How can a small helical protein hold on to a surface where nonpolar side chains lie interspersed with charged and polar ones? Covering the nonpolar groups is favorable, but each polar group that loses its water needs a new partner. That is the problem posed by this site on a nucleotidyltransferase from the Microgenomates group, where helices and loops present leucine, isoleucine and valine alongside aspartate, lysine and histidine.

Target sequence: MSRPKDPFVFIHHVSDAIDDVLKYSQDVKNLDELKNDPKTFDAIVRKLEIIGEAVNNLPQDFLQKYPDVDWTGPVGLRNVLTHEYFDLSLKIIWELIDKNLPVLKTQILKILEDEK

Starting minibinder, 89 residues: MNPYETMKDNLKDDDTTSEEKKELLEQMLKILEILYAHKDYKGVERIGEVVKELLEEYPDKLDDEELEMLEEIYEKYEELMEEYKKMNQ

In silico complex, binder last:
């Protein structure tokens, strides 16, 4: 019988990747600035993929402990991004970062706090 | 961080221009085909759900050409799901 991996390894990966996205985007004020900075955009996309991969590695019983988190969102985003095809518009990615990522960060921090 | 919900919200948004909505609908069709080709059937179903909701509940948010594009995406979705069902017999 195989032992499940510690889910908090993956939760820490999510937390770290979120922090990196927020750091990379902290000086980006709007979509036009992101359009003009493809290196920052590429770095952000890579971190979004890491977030989705880390979530994808979480056991189902862990996900069920935190039903208020939309765990399917980050996995879906990673799947769209991973196929070497970044057709998803910058507007959509910007809105995910601007509106959704801070909420996810708060939820991840609460999970980490609960497990002290 | 749900890209499918974010696409839906932009298609419902009065501040999204018609040009932006048409661009997003073209991307949605490409994404649908890519997801199916890579066997991401949950992603295919998520796009189908978004498209169905827009057609049934928010048709007043889209002009006639945009609704035609959305109907084409839904028809493609149905075609892909029929193909998937046949493969799993």
């Amino acid at each position: 019988m195989s032992r499940p991996k510690d889910p908090f390894v993956f939760i820490h990966h999510v937390s770290d990747a979120i922090d990196d996205v927020l750091k990379y985007s902290q000086d980006v004020k709007n979509l036009d600035e992101l359009k003009n900075d493809p290196k920052t955009f590429d770095a952000i996309v890579r971190k979004l993929e890491i977030i989705g991969e880390a979530v994808n590695n979480l056991p189902q019983d862990f996900l069920q402990k935190y039903p208020d988190v939309d765990w399917t969102g980050p996995v879906g985003l990673r799947n769209v991004l991973t196929h070497e095809y970044f057709d998803l518009s910058l507007k959509i990615i910007w809105e995910l970062i601007d509106k959704n990522l801070p909420v996810l960060k708060t939820q991840i921090l609460k999970i980490l706090e609960d497990e002290k | 961080m749900n890209p499918y919900e974010t696409m839906k919200d932009n298609l419902k948004d009065d501040d999204t221009t018609s040009e932006e909505k048409k661009e997003l609908l073209e991307q949605m069709l490409k994404i649908l085909e890519i997801l199916y080709a890579h066997k991401d059937y949950k992603g295919v179903e998520r796009i189908g759900e978004v498209v169905k909701e827009l057609l049934e509940e928010y048709p007043d948010k889209l002009d006639d050409e945009e609704l035609e594009m959305l109907e084409e995406i839904y028809e493609k979705y149905e075609e892909l799901m029929e193909e998937y069902k046949k493969m799993n017999q």

Every structure and every verdict on binding here comes from computation, not from experiment.

Target residues are always labelled as such; all other residues belong to the binder. At the start, the binder's N-terminus and first helix lie against target G73, L77 and I92, while its second helix reaches target V80, H83 and D87. Each trial alters the current lead, meaning the best design so far, and only improvements are carried forward.

Trial 1 makes the replacement E20Q in helix 2. The variant is predicted to associate far less readily than the starting design. E20 only grazes target K91, and with glutamine there is no reliable bound arrangement. Losing an attraction between opposite charges may contribute, but so marginal a contact hardly explains so large an effect.

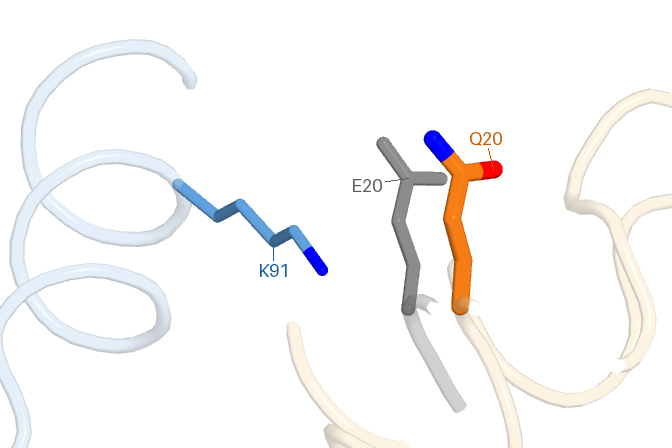
E20Q near target K91, with the old side chain gray, the new one orange and target residues blue. The close-ups each come from a single predicted structure, whose polar contacts are dashed; the discussion ignores those that don't recur across predictions.

Trial 2 tests Y4H in helix 1. Carrying it, the binder is expected to be far weaker than the current lead. Y4 rests against target V80, whereas the histidine variant cannot be placed with confidence. A smaller, more polar ring is plausibly a poor partner for valine.

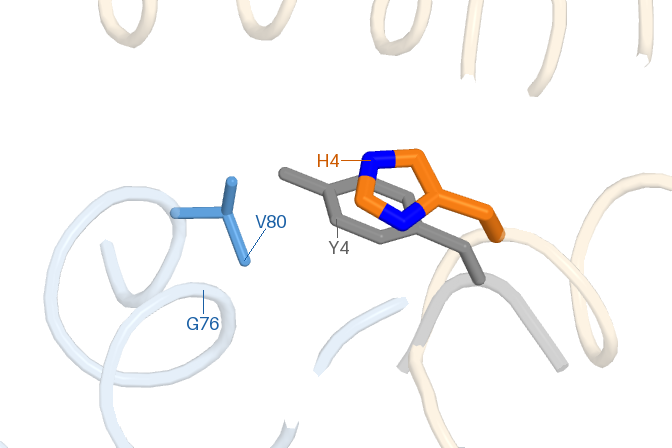
Y4H with target G76 and V80.

Trial 3 introduces N2Y in the N-terminal loop. Built into the current lead, it is predicted to tighten binding, and it is kept. N2 hydrogen-bonds to target D70 and touches target G73. Tyrosine keeps the glycine contact and both packs against and hydrogen-bonds to target T72, so its ring probably adds buried surface without sacrificing polar bonding. Elsewhere, the M1 backbone takes up target D70 and P3 reaches target L88, although K30 loses its salt bridge to target D87.

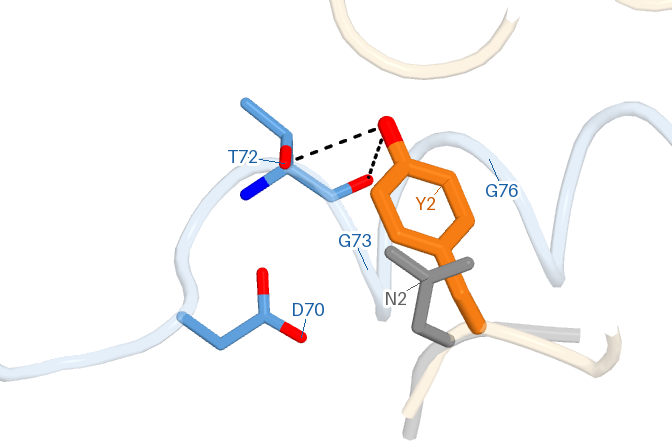
N2Y with target D70, T72, G73 and G76.

Trial 4 combines M1Q/K30Y, in the N-terminal loop and helix 2. This variant is modelled as associating less readily than the current lead. M1 had lain against target N100 and L101, and K30 against target F86. The binder now sits differently, with Q1 brushing target E84 and Y85, and Y30 on target G73. Neither replacement can be blamed alone.

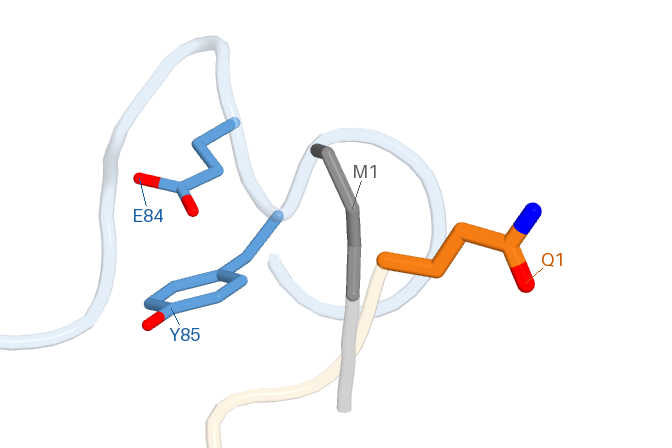
M1Q near target E84 and Y85, with the old binder laid onto the new pose.

Trial 5 pairs N10D/L35W, in helices 1 and 2. With both, the binder is predicted to be much weaker. N10 had hydrogen-bonded to target K91 and E95, and L35 had covered target G76; now no convincing pose emerges. Aspartate may repel the glutamate, or tryptophan may be too bulky against the target backbone.

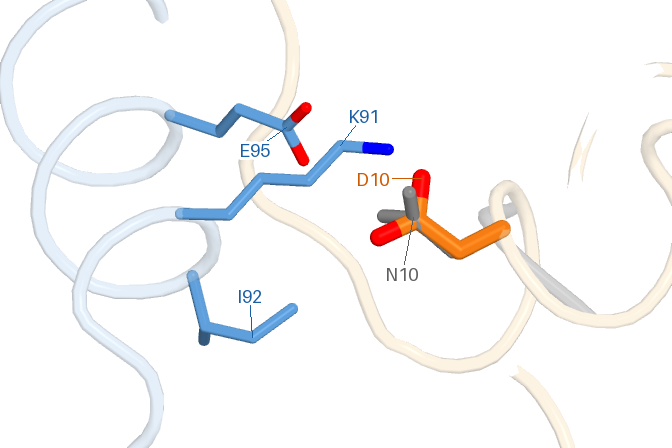
N10D with target K91, I92 and E95, the variant laid onto the earlier pose.

Trial 6 places E57K in helix 3. The replacement leaves predicted binding about the same and is not kept. Neither side chain makes a lasting contact with the target, which probably explains why reversing the charge matters so little.

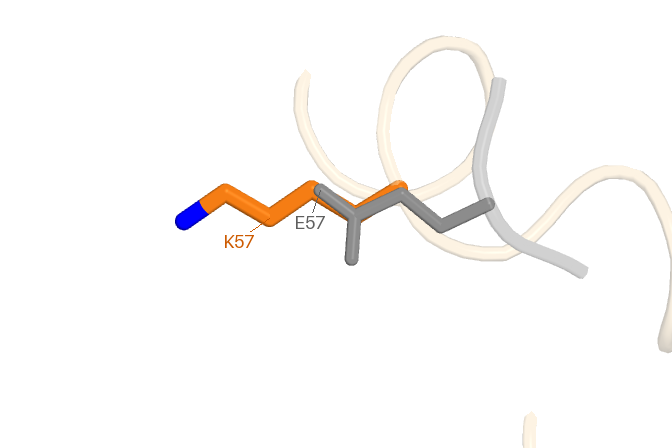
E57K, with no target residue close enough to draw.

Trial 7 makes Y2R. The variant is expected to associate far less readily than the current lead. Tyrosine's contacts with target T72 and G73 give way to an uncertain placement of the whole binder. A flexible, charged chain seems a poor substitute for a neutral ring here.

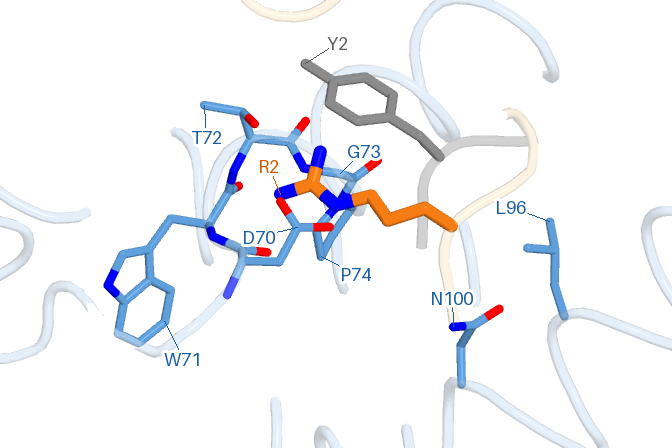
Y2R laid onto the earlier pose, among target residues including D70, T72, G73 and N100.

Trial 8 tests I34L in helix 2. Carrying it, the binder is computed to be weaker. I34 nestles against target V80, H83 and F86, while leucine only skims target N79 and Y85. The distant Y2 also loses its hold on target T72. Since the two side chains are isomers, shape is the likely cause.

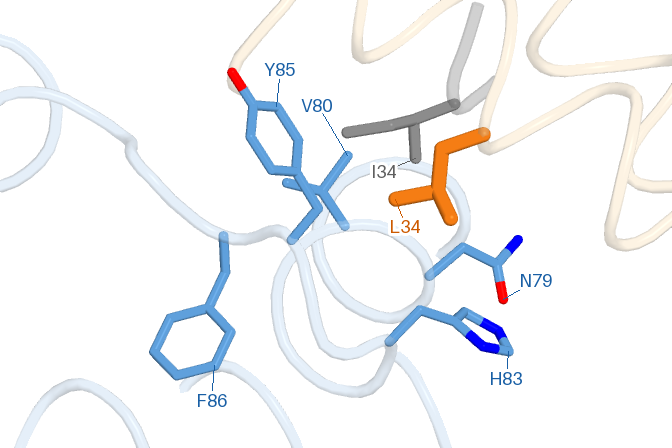
I34L with target N79, V80, H83, Y85 and F86.

Trial 9 introduces T6L in helix 1. In the current lead, it roughly preserves predicted binding and is not carried forward. Leucine retains threonine's contacts with target I92 and E95 and adds target L96. Hydrogen bonds to the target appear at D40 and R46 but disappear at M1 and Y2, so gains and losses may cancel.

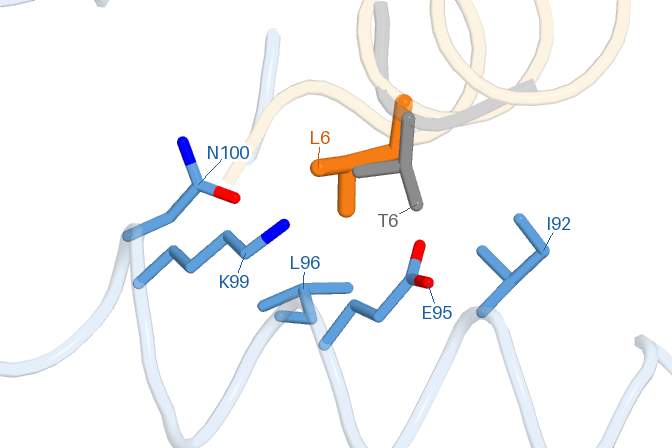
T6L with target I92, E95, L96, K99 and N100.

Trial 10 combines D9S/I34E, in helices 1 and 2. The variant is predicted to associate less readily. D9 scarcely reaches target K99, and serine makes no stable contact. The pose shifts, and E34 trades isoleucine's packing for a place near the negative charge of target E84. Repulsion is a reasonable suspect, though the two replacements are not separated.

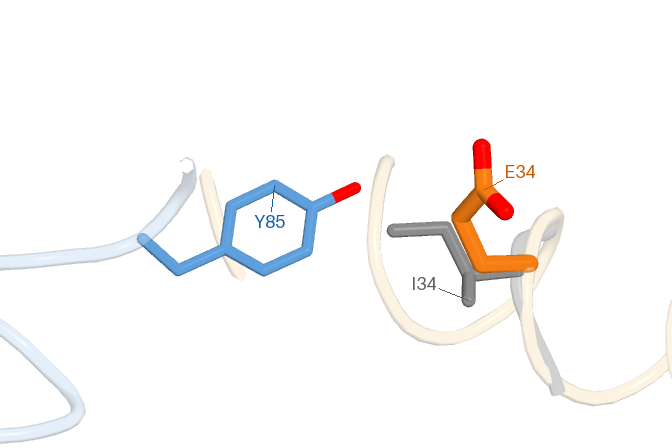
I34E near target Y85, with the old binder laid onto the new pose.

Trial 11 makes K30P/L35A, both in helix 2. With this pair, the binder is expected to be far weaker. The original residues touch target F86 and G76 respectively, and the variant has no dependable pose. Proline, lacking a backbone NH, may disrupt the helix, and alanine may be too short to reach the glycine.

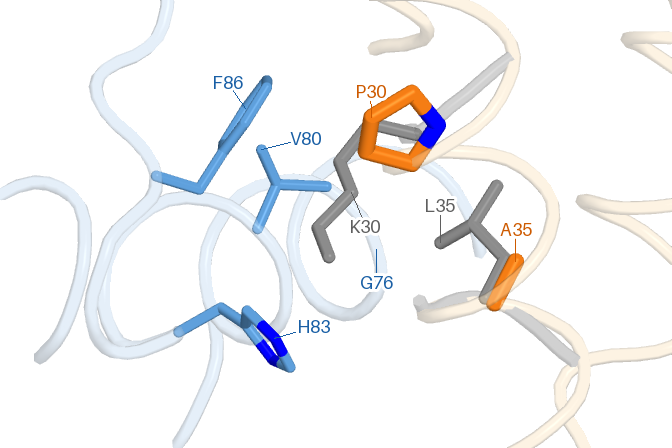
K30P/L35A laid onto the earlier pose, with target G76, V80, H83 and F86.

Trial 12 tests I34M. Placed in the current lead, it greatly loosens modelled binding. Isoleucine's fit against target V80, H83 and F86 is replaced by no trustworthy arrangement at all. Together with leucine and glutamate, methionine suggests that this spot prefers a compact, nonpolar, beta-branched side chain.

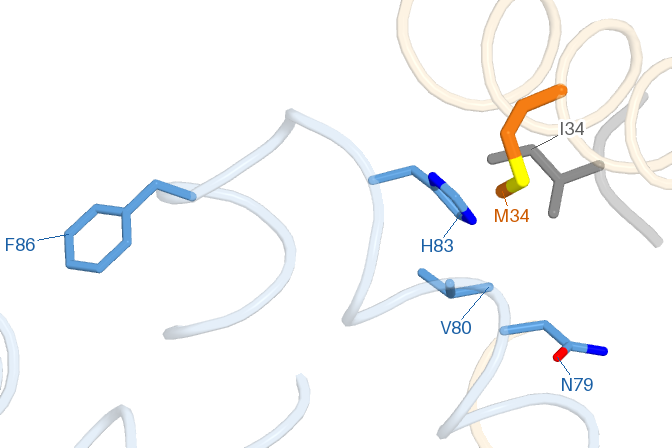
I34M with target N79, V80, H83 and F86.

Trial 13 pairs L35I/R46W, in helices 2 and 3. The variant is computed to associate far less readily. In the current lead, L35 lies on target G76 and R46 has no persistent partner; the variant cannot be positioned reliably. Every variant that changes L35 has fared badly, but each carries a second replacement, so the case for leucine is only suggestive.

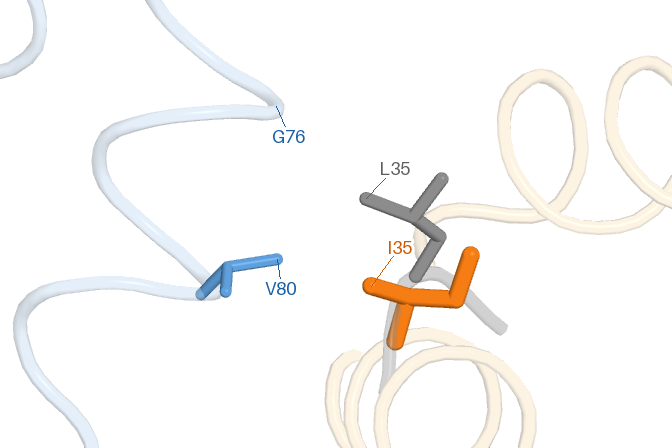
L35I with target G76 and V80.

Trial 14 makes Y4F. Carrying it, the binder is predicted to be stronger, and it becomes the current lead, with N2Y retained. At this stage neither ring touches the target consistently, and the one new contact is between Y2 and target G76. The contacts do not really explain the gain, although the order phenylalanine, tyrosine, histidine would fit a preference for a less polar ring.

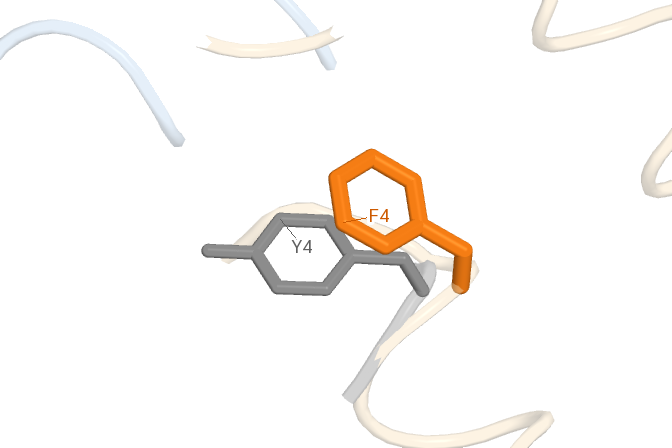
Y4F, with no target residue near enough to show.

Trial 15 introduces Y2D. This replacement is expected to loosen binding sharply. Y2 spans target T72, G73 and G76, whereas the aspartate variant finds no credible pose. Aspartate offers little surface and might be repelled by target D70, but arginine also fared badly, so loss of the neutral ring is the simpler inference.

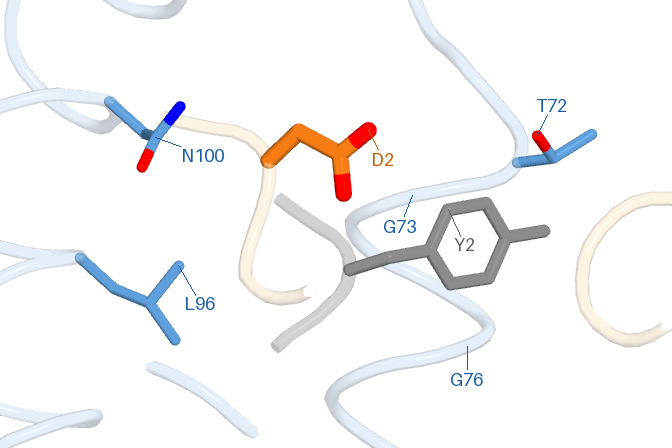
Y2D laid onto the earlier pose, with target T72, G73, G76, L96 and N100.

Trial 16 combines P3I/M7F in helix 1. The variant is predicted to associate more readily than the current lead, and both replacements are kept. I3 retains proline's contacts with target L77 and L88 and adds target G73, while F7 keeps methionine's contact with target I92 and adds target L88. The N-terminus also rearranges: M1 reaches target L104, and Y2 leaves target T72 and G73 to lie against target D70 and form a backbone hydrogen bond to target N100. Fuller coverage of the nonpolar patch probably helps, but the credit belongs to the pair.

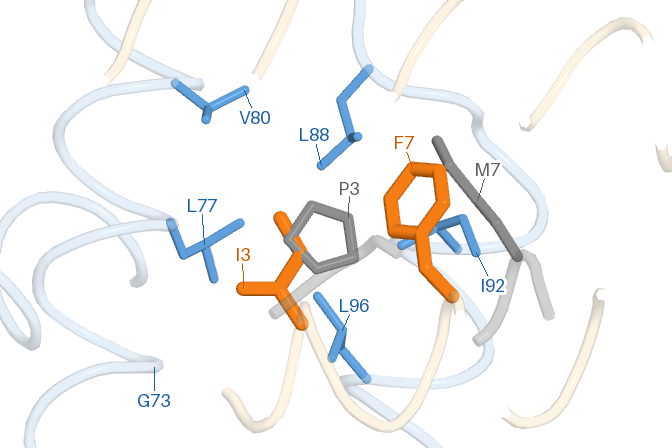
P3I/M7F with target G73, L77, V80, L88, I92 and L96.

Trial 17 tests M1F. With it, the binder is modelled as weaker. Both side chains occupy the pocket formed by target L48, P74, L77, L96, L101 and L104, but the backbone hydrogen bond from Y2 to target N100 is lost. A rigid ring may fit only by displacing the neighboring backbone, where flexible methionine can adapt.

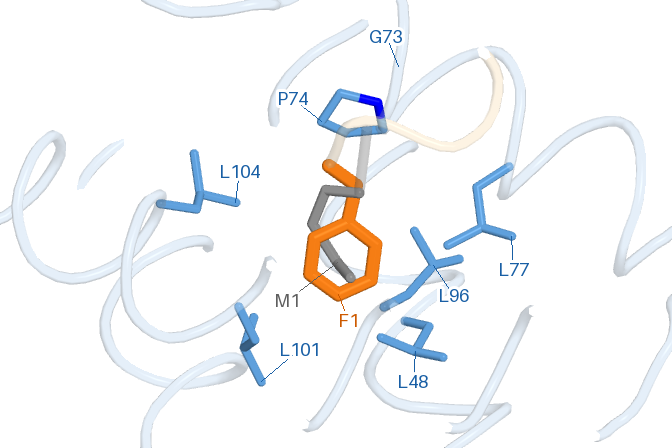
M1F with target L48, G73, P74, L77, L96, L101 and L104.

Trial 18 places I31A in helix 2. Built into the current lead, it is predicted to loosen binding greatly. I31 presses against target V80 and F86, which alanine hardly reaches. I34 and L35 pick up contact with target V80, but H38 loses its hydrogen bond to target H83. The neighbors apparently cannot make up for the missing bulk.

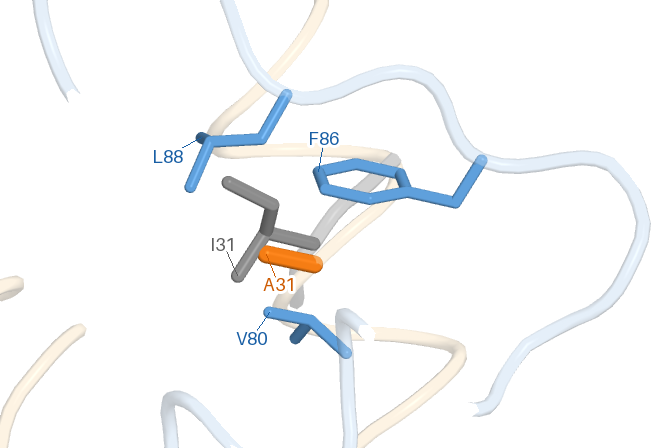
I31A with target V80, F86 and L88.

The best design overall is that of trial 16, which carries N2Y/P3I/Y4F/M7F. It is predicted to bind far better than the starting design, and its interface is modelled with confidence.

Final sequence: MYIFETFKDNLKDDDTTSEEKKELLEQMLKILEILYAHKDYKGVERIGEVVKELLEEYPDKLDDEELEMLEEIYEKYEELMEEYKKMNQ

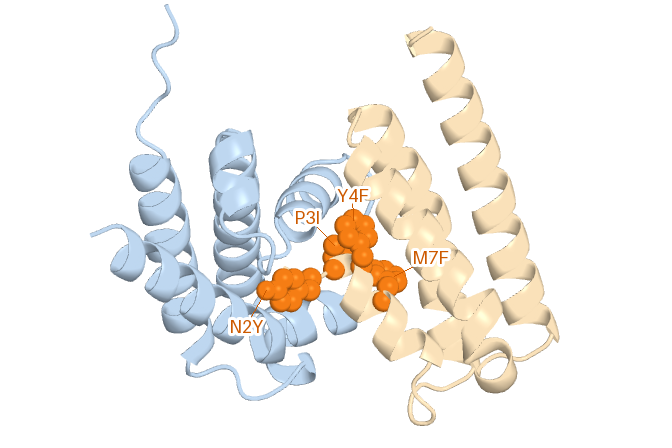
The whole final complex, with the target pale blue, the binder pale orange and the side chains of N2Y/P3I/Y4F/M7F as orange spheres.

For this target, the predictions favor a largely nonpolar N-terminal segment. Position 1 suits a flexible methionine in the target's leucine-rich pocket. Position 2 suits tyrosine, which ends up against target D70, N100 and V103 and hydrogen-bonded to target Q107. Phenylalanine at 4 comes to rest on target T72 and G73, while isoleucine at 3 and phenylalanine at 7 jointly cover target L77, L88 and I92.

On helix 2, they favor isoleucine at both 31 and 34, which between them cover target V80, H83 and F86, and probably leucine at 35 over target G76. Polar partners complete the modelled interface, though none is tested alone: N10 with target K91 and E95, Q27 with the backbone of target D87 and S89, H38 with target H83, D40 with target N79, and R46 with target D70.

The predictions argue against phenylalanine at 1, charge at 2, histidine at 4, glutamine in place of E20, a small side chain at 31, and even conservative changes of shape at 34.